Nanobody recognition of stringent starvation protein B

Target, stringent starvation protein B: MIDKILNDTNFINLMQKGIYECLQILIKEDIEFSILVNTKFVTLEPHLPKEIDMISNNPYCVFALGGYTFKSIILNHENIEFHAGFGPDDFATFVKVDLGAITQIQVSDNIIFVNFSNYFKKHNDQKHKEKSMNAFLNNPSNKDILKK

Starting nanobody, numbered sequentially along its chain: QVQLVESGGGLVQAGGSLRLSCAVSGRTSRVLVTGWFRQAPGKEREFVAGINLIFGSTYVADSAKGRFTISRDNAKNSVYLQMDSLKPEDTALYYCAAKVGDGVPYDDWGTNYHYWGQGTQVTVSS

Every structure and binding outcome described here was predicted by computation, and none was measured.

1. The Y106R change in CDR3 was predicted to be severely damaging relative to the starting design. The nanobody's Tyr106 had rested against the target's Leu36, Tyr60 and Val62, with a main-chain hydrogen bond to Tyr60. The mutant could not be placed reliably on the target, suggesting that in this sequence context a flexible, charged side chain was a poor substitute for the ring. The starting design remained the current lead.

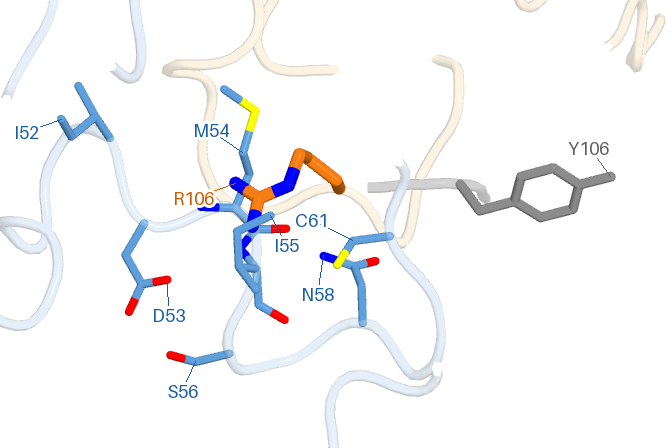
Y106R overlaid on the earlier pose near target Met54, Asn58 and Cys61, with the old side chain gray, the new one orange and target residues blue. Dashes in these pictures mark polar contacts in a single prediction; only those that persist from model to model count as bonds in the text.

2. With D102L, also in CDR3, predicted affinity decreased sharply. Asp102 had formed backbone hydrogen bonds with the target's Ala64 and Gly85, hydrogen-bonded to Thr69 in a helix, and touched Ala84. No dependable complex emerged for the mutant. Leucine is close to aspartate in size but has no side-chain oxygen, so it probably could not satisfy this polar site.

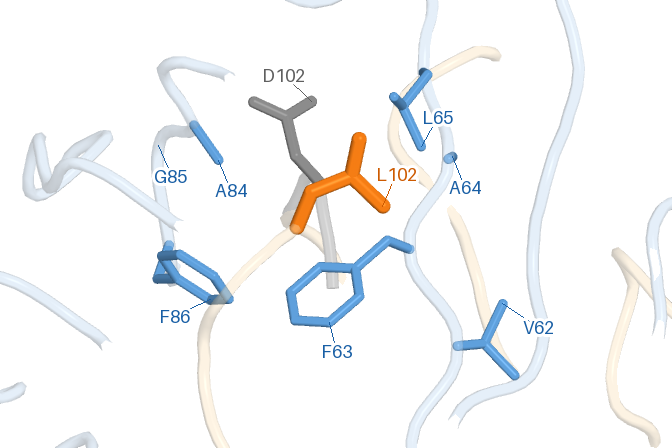
D102L overlaid on the earlier pose beside target Ala64, Ala84 and Gly85.

3. The CDR3 mutant H114D came out ahead in the prediction and became the current lead. His114 had lain against the target loop residues Met54 and Pro88, whereas aspartate touched only Pro88. The nanobody's Arg27 also lost its salt bridge to target Asp90, and its Asn112 drew away from Met54. These losses did not account for the gain, although a shorter side chain may have fitted more easily between the loops.

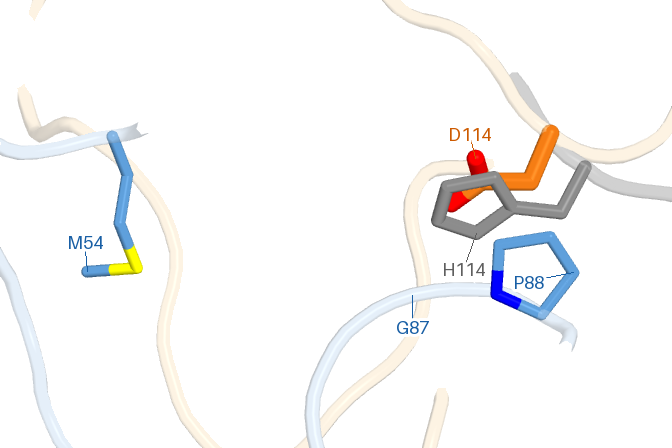
H114D with target Met54, Gly87 and Pro88.

4. Y106R, now made alongside Asp114, again fell far behind in the prediction. In the current lead, Tyr106 retained its contacts with the target's Leu36, Tyr60 and Val62, and also touched and hydrogen-bonded to Asn139. With arginine the binding mode became uncertain, so the change at position 114 had apparently not loosened the requirements of this site.

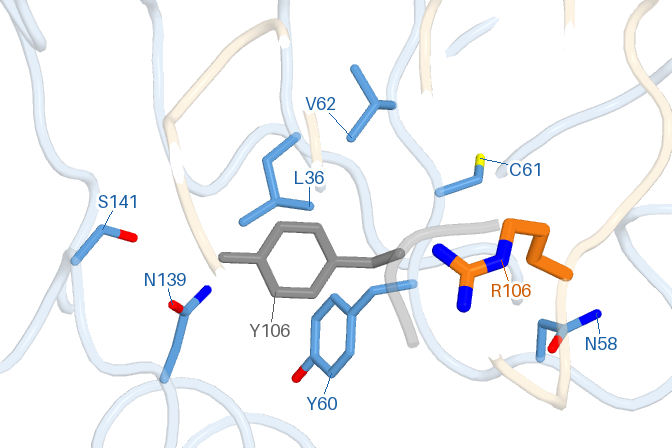
Y106R overlaid on the earlier pose among target Leu36, Tyr60, Val62 and Asn139.

5. D102A was predicted to diminish binding greatly. In the current lead, Asp102 sat near the target's Asp90, a potentially repulsive pairing that alanine would remove. Alanine, however, offers no side-chain partner for target Thr69 or the Gly85 backbone, and the mutant had no well-defined position on the target. Hydrogen bonding seemed to matter more here than relief of the like charges.

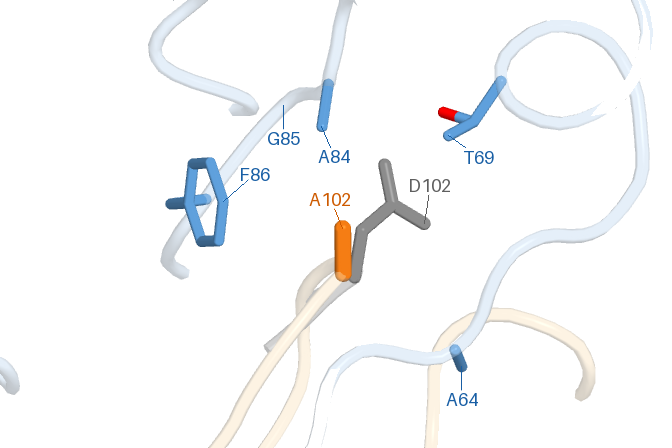
D102A with target Ala64, Thr69, Ala84 and Gly85.

6. The modelled interface deteriorated badly with Y106A. Cutting the nanobody's tyrosine back to a methyl group removed the ring that had covered target Leu36, Tyr60 and Val62, and no trustworthy arrangement was found. Alanine can still make a main-chain hydrogen bond, so the likelier cause was the loss of side-chain surface against these strand residues.

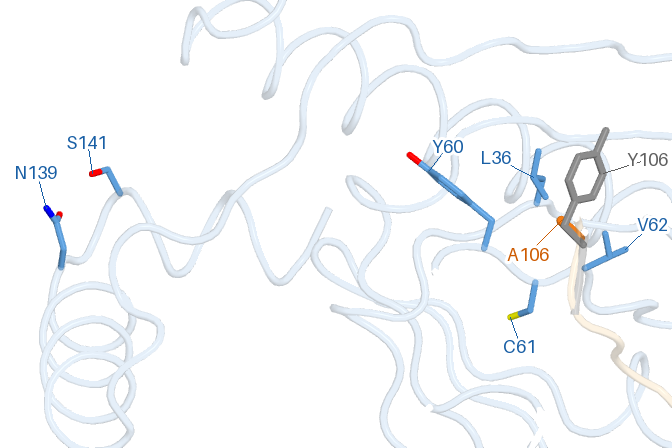
Y106A with target Leu36, Tyr60, Val62 and Asn139.

7. D102Y came out far behind in the prediction, and its placement was unreliable. Tyrosine has a hydroxyl group, but carries it much farther from the backbone than aspartate carries its carboxylate. The ring was probably too large for the space bounded by the target's Ala64, Thr69, Ala84 and Gly85, which would make reach as important as polarity.

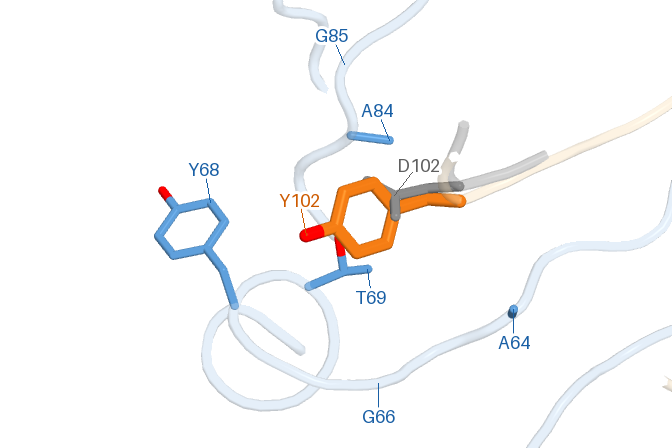
D102Y with target Ala64, Tyr68, Thr69 and Gly85.

8. Predicted affinity decreased steeply with P105T in CDR3. Pro105 had nestled against the target's Met54 and Asn58, between nanobody residues 104 and 106, both of which hydrogen-bonded to the backbone of a target strand. The mutant gave no convincing complex. Proline restricts backbone rotation, and threonine may have sacrificed both that restraint and a compact nonpolar contact.

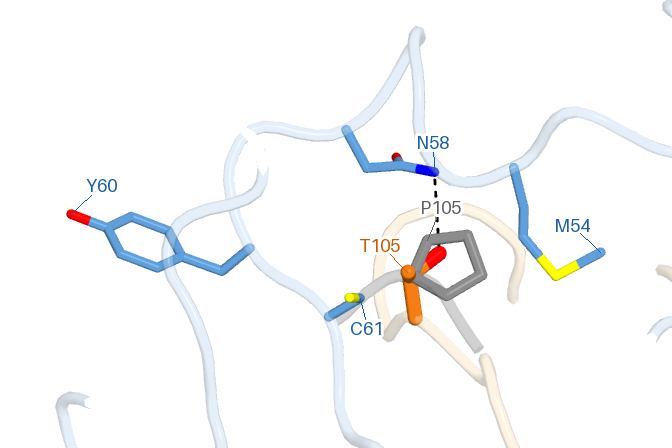
P105T with target Met54, Asn58 and Tyr60.

9. At the neighbouring position, V104T was predicted to be highly damaging. The main interaction of Val104 had been a backbone hydrogen bond with target Val62, which threonine could in principle preserve, yet the mutant's position was left unresolved. That contact alone did not explain the result. Since the side chains have nearly the same shape, the new hydroxyl may have been unwelcome in nonpolar surroundings.

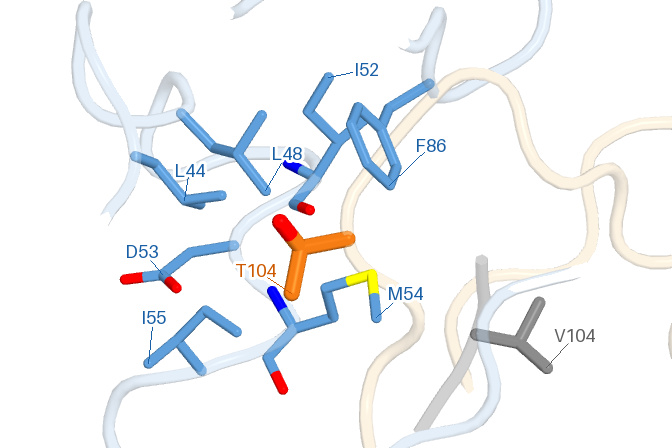
V104T overlaid on the earlier pose near target Ile52, Met54, Ile55 and Phe86.

10. The CDR3 change G101F was predicted to diminish binding substantially. Gly101 had only grazed the target's Gly85 and Gly87, and the phenylalanine mutant could not be positioned with confidence. Sparse contact evidently did not guarantee spare room. Glycine may have allowed a close approach, or a backbone bend, that the adjacent Asp102 needed to reach its partners.

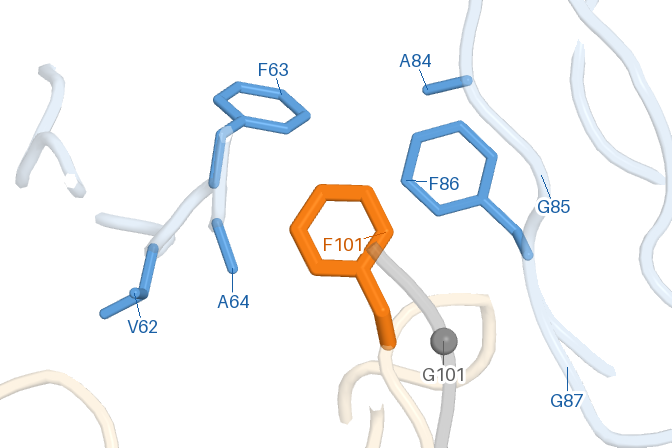
G101F overlaid on the earlier pose near target Gly85, Phe86 and Gly87.

11. With D102S, predicted affinity decreased, though less severely than with the earlier changes at this position. Serine preserved the hydrogen bonds to target Ala64, Thr69 and Gly85 and the contact with Ala84, while removing the charge near Asp90. Elsewhere, the nanobody's Phe55 lost touch with target Ser34. A small polar side chain thus appeared sufficient to hold the arrangement, but the carboxylate may have made stronger hydrogen bonds. The H114D mutant remained the current lead.

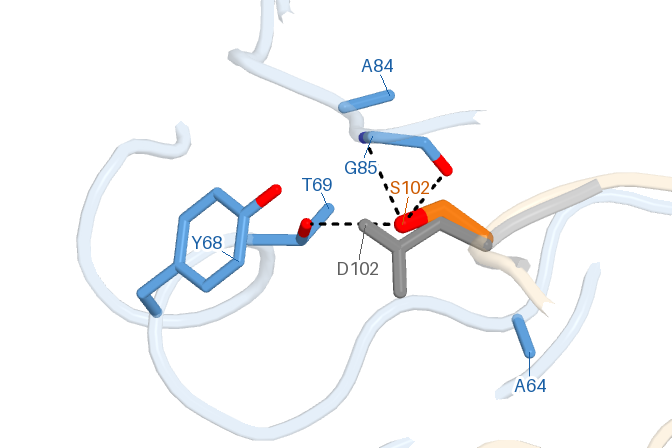
D102S with target Ala64, Thr69, Ala84 and Gly85.

12. F55L, in CDR2, was predicted to boost binding greatly and was carried forward with H114D in the current lead. Phe55 had spread across the target's Ser34, Ile35, Leu36, Val62 and Gln106, whereas leucine rested only against Val62. The shrinking footprint did not itself explain the gain. One possibility is that the rigid ring had crowded these strands, and that leucine supplied nonpolar contact while letting the nanobody settle more comfortably.

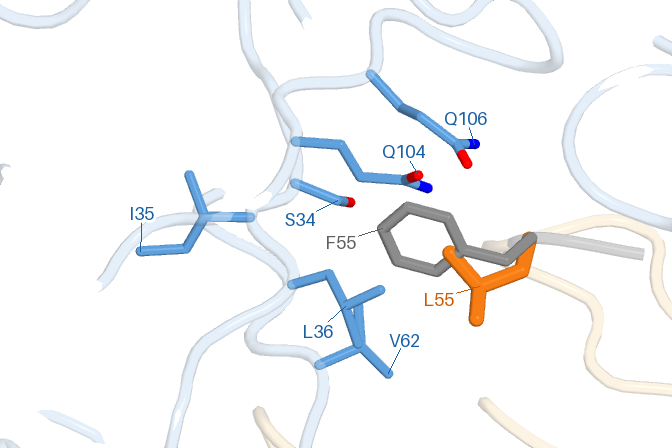
F55L with target Ser34, Leu36, Val62 and Gln106.

13. Y106R, made this time alongside Leu55, was predicted to be advantageous and joined the current lead. In this background Tyr106 had contacted the target's Leu36 and Tyr60, but no longer Val62 or Asn139. Arginine kept the remaining contacts, presumably through its aliphatic stem, along with the backbone hydrogen bond to Tyr60. No new salt bridge accounted for the gain. This mutant differed from mutant 4 only at position 55, so the predicted effect of arginine depended on that residue, perhaps because Phe55 and Tyr106 had shared the same target patch around Leu36 and Val62.

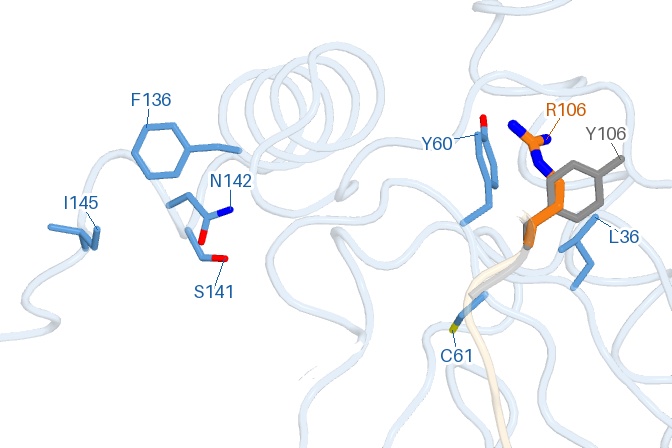
Y106R with target Leu36, Tyr60, Phe136 and Asn142.

14. R106M was predicted to be tolerated, leaving binding essentially unchanged, and the current lead kept arginine. Methionine reproduced the contacts with target Leu36 and Tyr60, including the main-chain hydrogen bond. The nanobody's Arg30 and Asn112 also gained packing against target Asp90 and Met54, respectively, without net benefit. The tie suggested that a long, flexible side chain mattered more at position 106 than a positive charge.

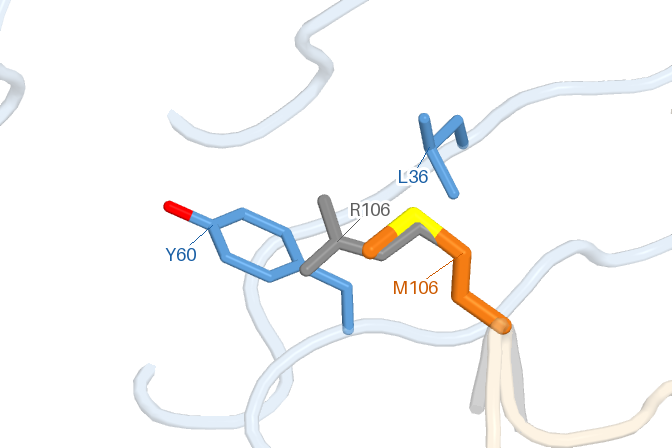
R106M with target Leu36 and Tyr60.

15. When D102L was made in the current lead, the modelled interface deteriorated drastically. Asp102 had still been bonded to target Ala64, Thr69 and Gly85, and leucine once more left no credible complex. Unlike the preference at position 106, the apparent need for a short polar side chain here had survived the changes around it.

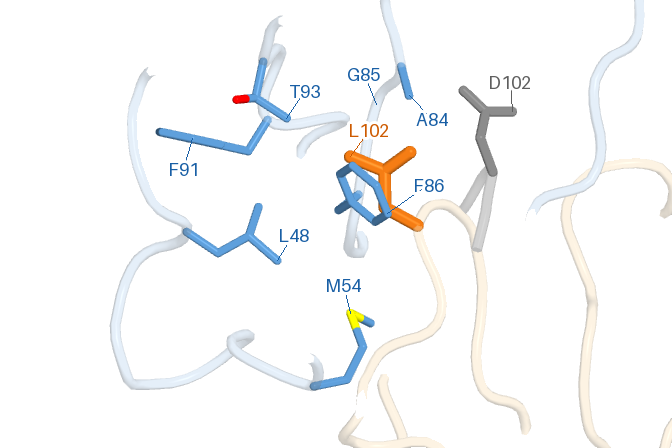
D102L overlaid on the earlier pose near target Ala84, Gly85 and Phe86.

16. N112D, in CDR3, came out a long way behind in the prediction. Asn112 had made only glancing contact with the target's Glu51 and Met54, and the mutant had no clear binding mode. Aspartate preserves the shape of asparagine but replaces a hydrogen-bond donor with a negative charge, which may have been repelled by target Glu51 and nearby Asp53.

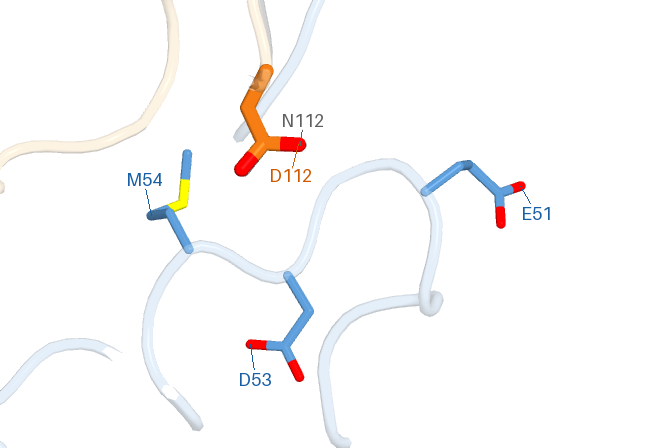
N112D overlaid on the earlier pose near target Glu51, Asp53 and Met54.

17. A large decrease in predicted affinity followed D107A. Neither the aspartate nor the alanine at this CDR3 position made persistent contact with the target, so the interface contacts offered no explanation. Asp107 may instead have helped to maintain the shape of the loop through interactions within the nanobody.

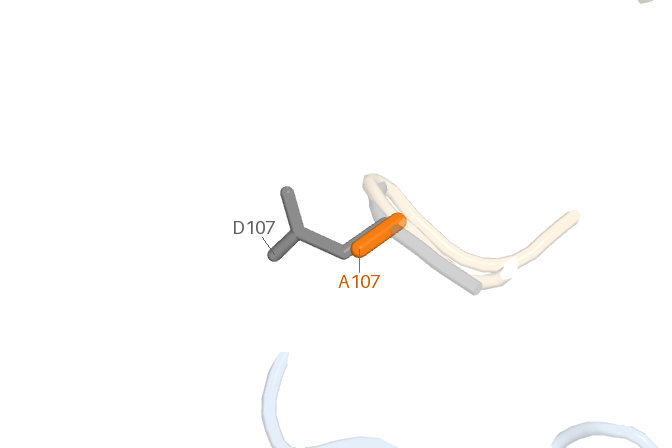
D107A, with no target residue close enough to be drawn.

18. D108A was predicted to be strongly damaging. Asp108, also in CDR3, had merely brushed the target's Asn58, yet without it the nanobody could not be located reliably on the target. So slight a contact was unlikely to explain the loss, and a role in supporting the loop was again plausible.

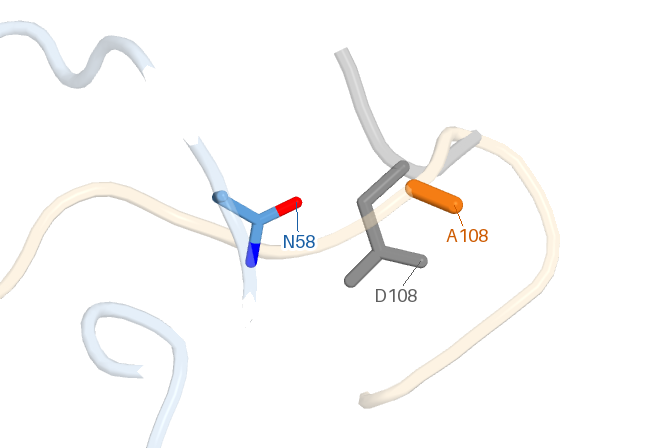
D108A overlaid on the earlier pose beside target Asn58.

The best design overall was mutant 13, which combined H114D, F55L and Y106R. It came out far ahead of the starting nanobody in the prediction, and its interface was modelled with confidence.

Final nanobody: QVQLVESGGGLVQAGGSLRLSCAVSGRTSRVLVTGWFRQAPGKEREFVAGINLILGSTYVADSAKGRFTISRDNAKNSVYLQMDSLKPEDTALYYCAAKVGDGVPRDDWGTNYDYWGQGTQVTVSS

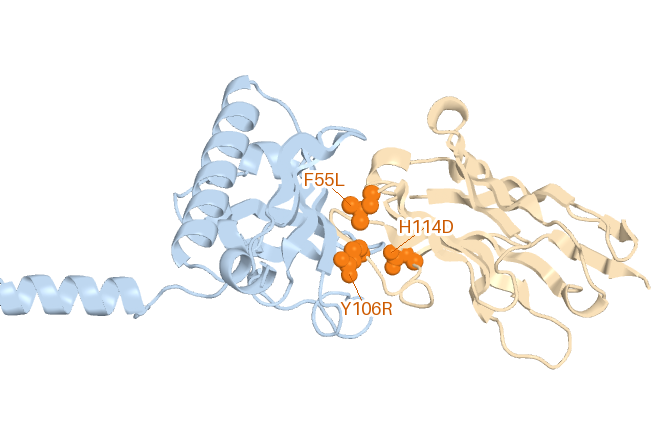
The whole final complex, with the target pale blue, the nanobody pale orange and the side chains that differ from the start shown as orange spheres.

For this target, the predictions favored a CDR3 that laid its backbone along the strand containing Tyr60, Val62 and Ala64, bonding through nanobody positions 106, 104 and 102, respectively. Position 102 called for a short hydrogen-bonding side chain near target Thr69 and Gly85, with aspartate preferred to serine. Gly101, Val104 and Pro105 were best retained. The target patch formed by Leu36, Tyr60 and Val62 was best served by leucine at nanobody position 55 together with a long side chain, arginine or methionine, at 106.

Around this core, the final model placed the nanobody's Asp114 and Tyr115 against target Pro88, and its Ile54 against target Val62 with a backbone hydrogen bond to Gln106. Nanobody Arg30 and Arg72 formed salt bridges with target Asp90 and Asp109, respectively, although neither arginine was varied.

The predictions disfavored nonpolar or bulky residues at nanobody position 102, a large ring at 101, threonine at 104 or 105, and a negative charge at 112. Alanine or arginine at 106 fared poorly while Phe55 was present, as did removal of the side-chain carboxylate from Asp107 or Asp108, however little those residues touched the target. A broader footprint was not in itself rewarded, and the fit of neighbouring side chains appeared to matter more.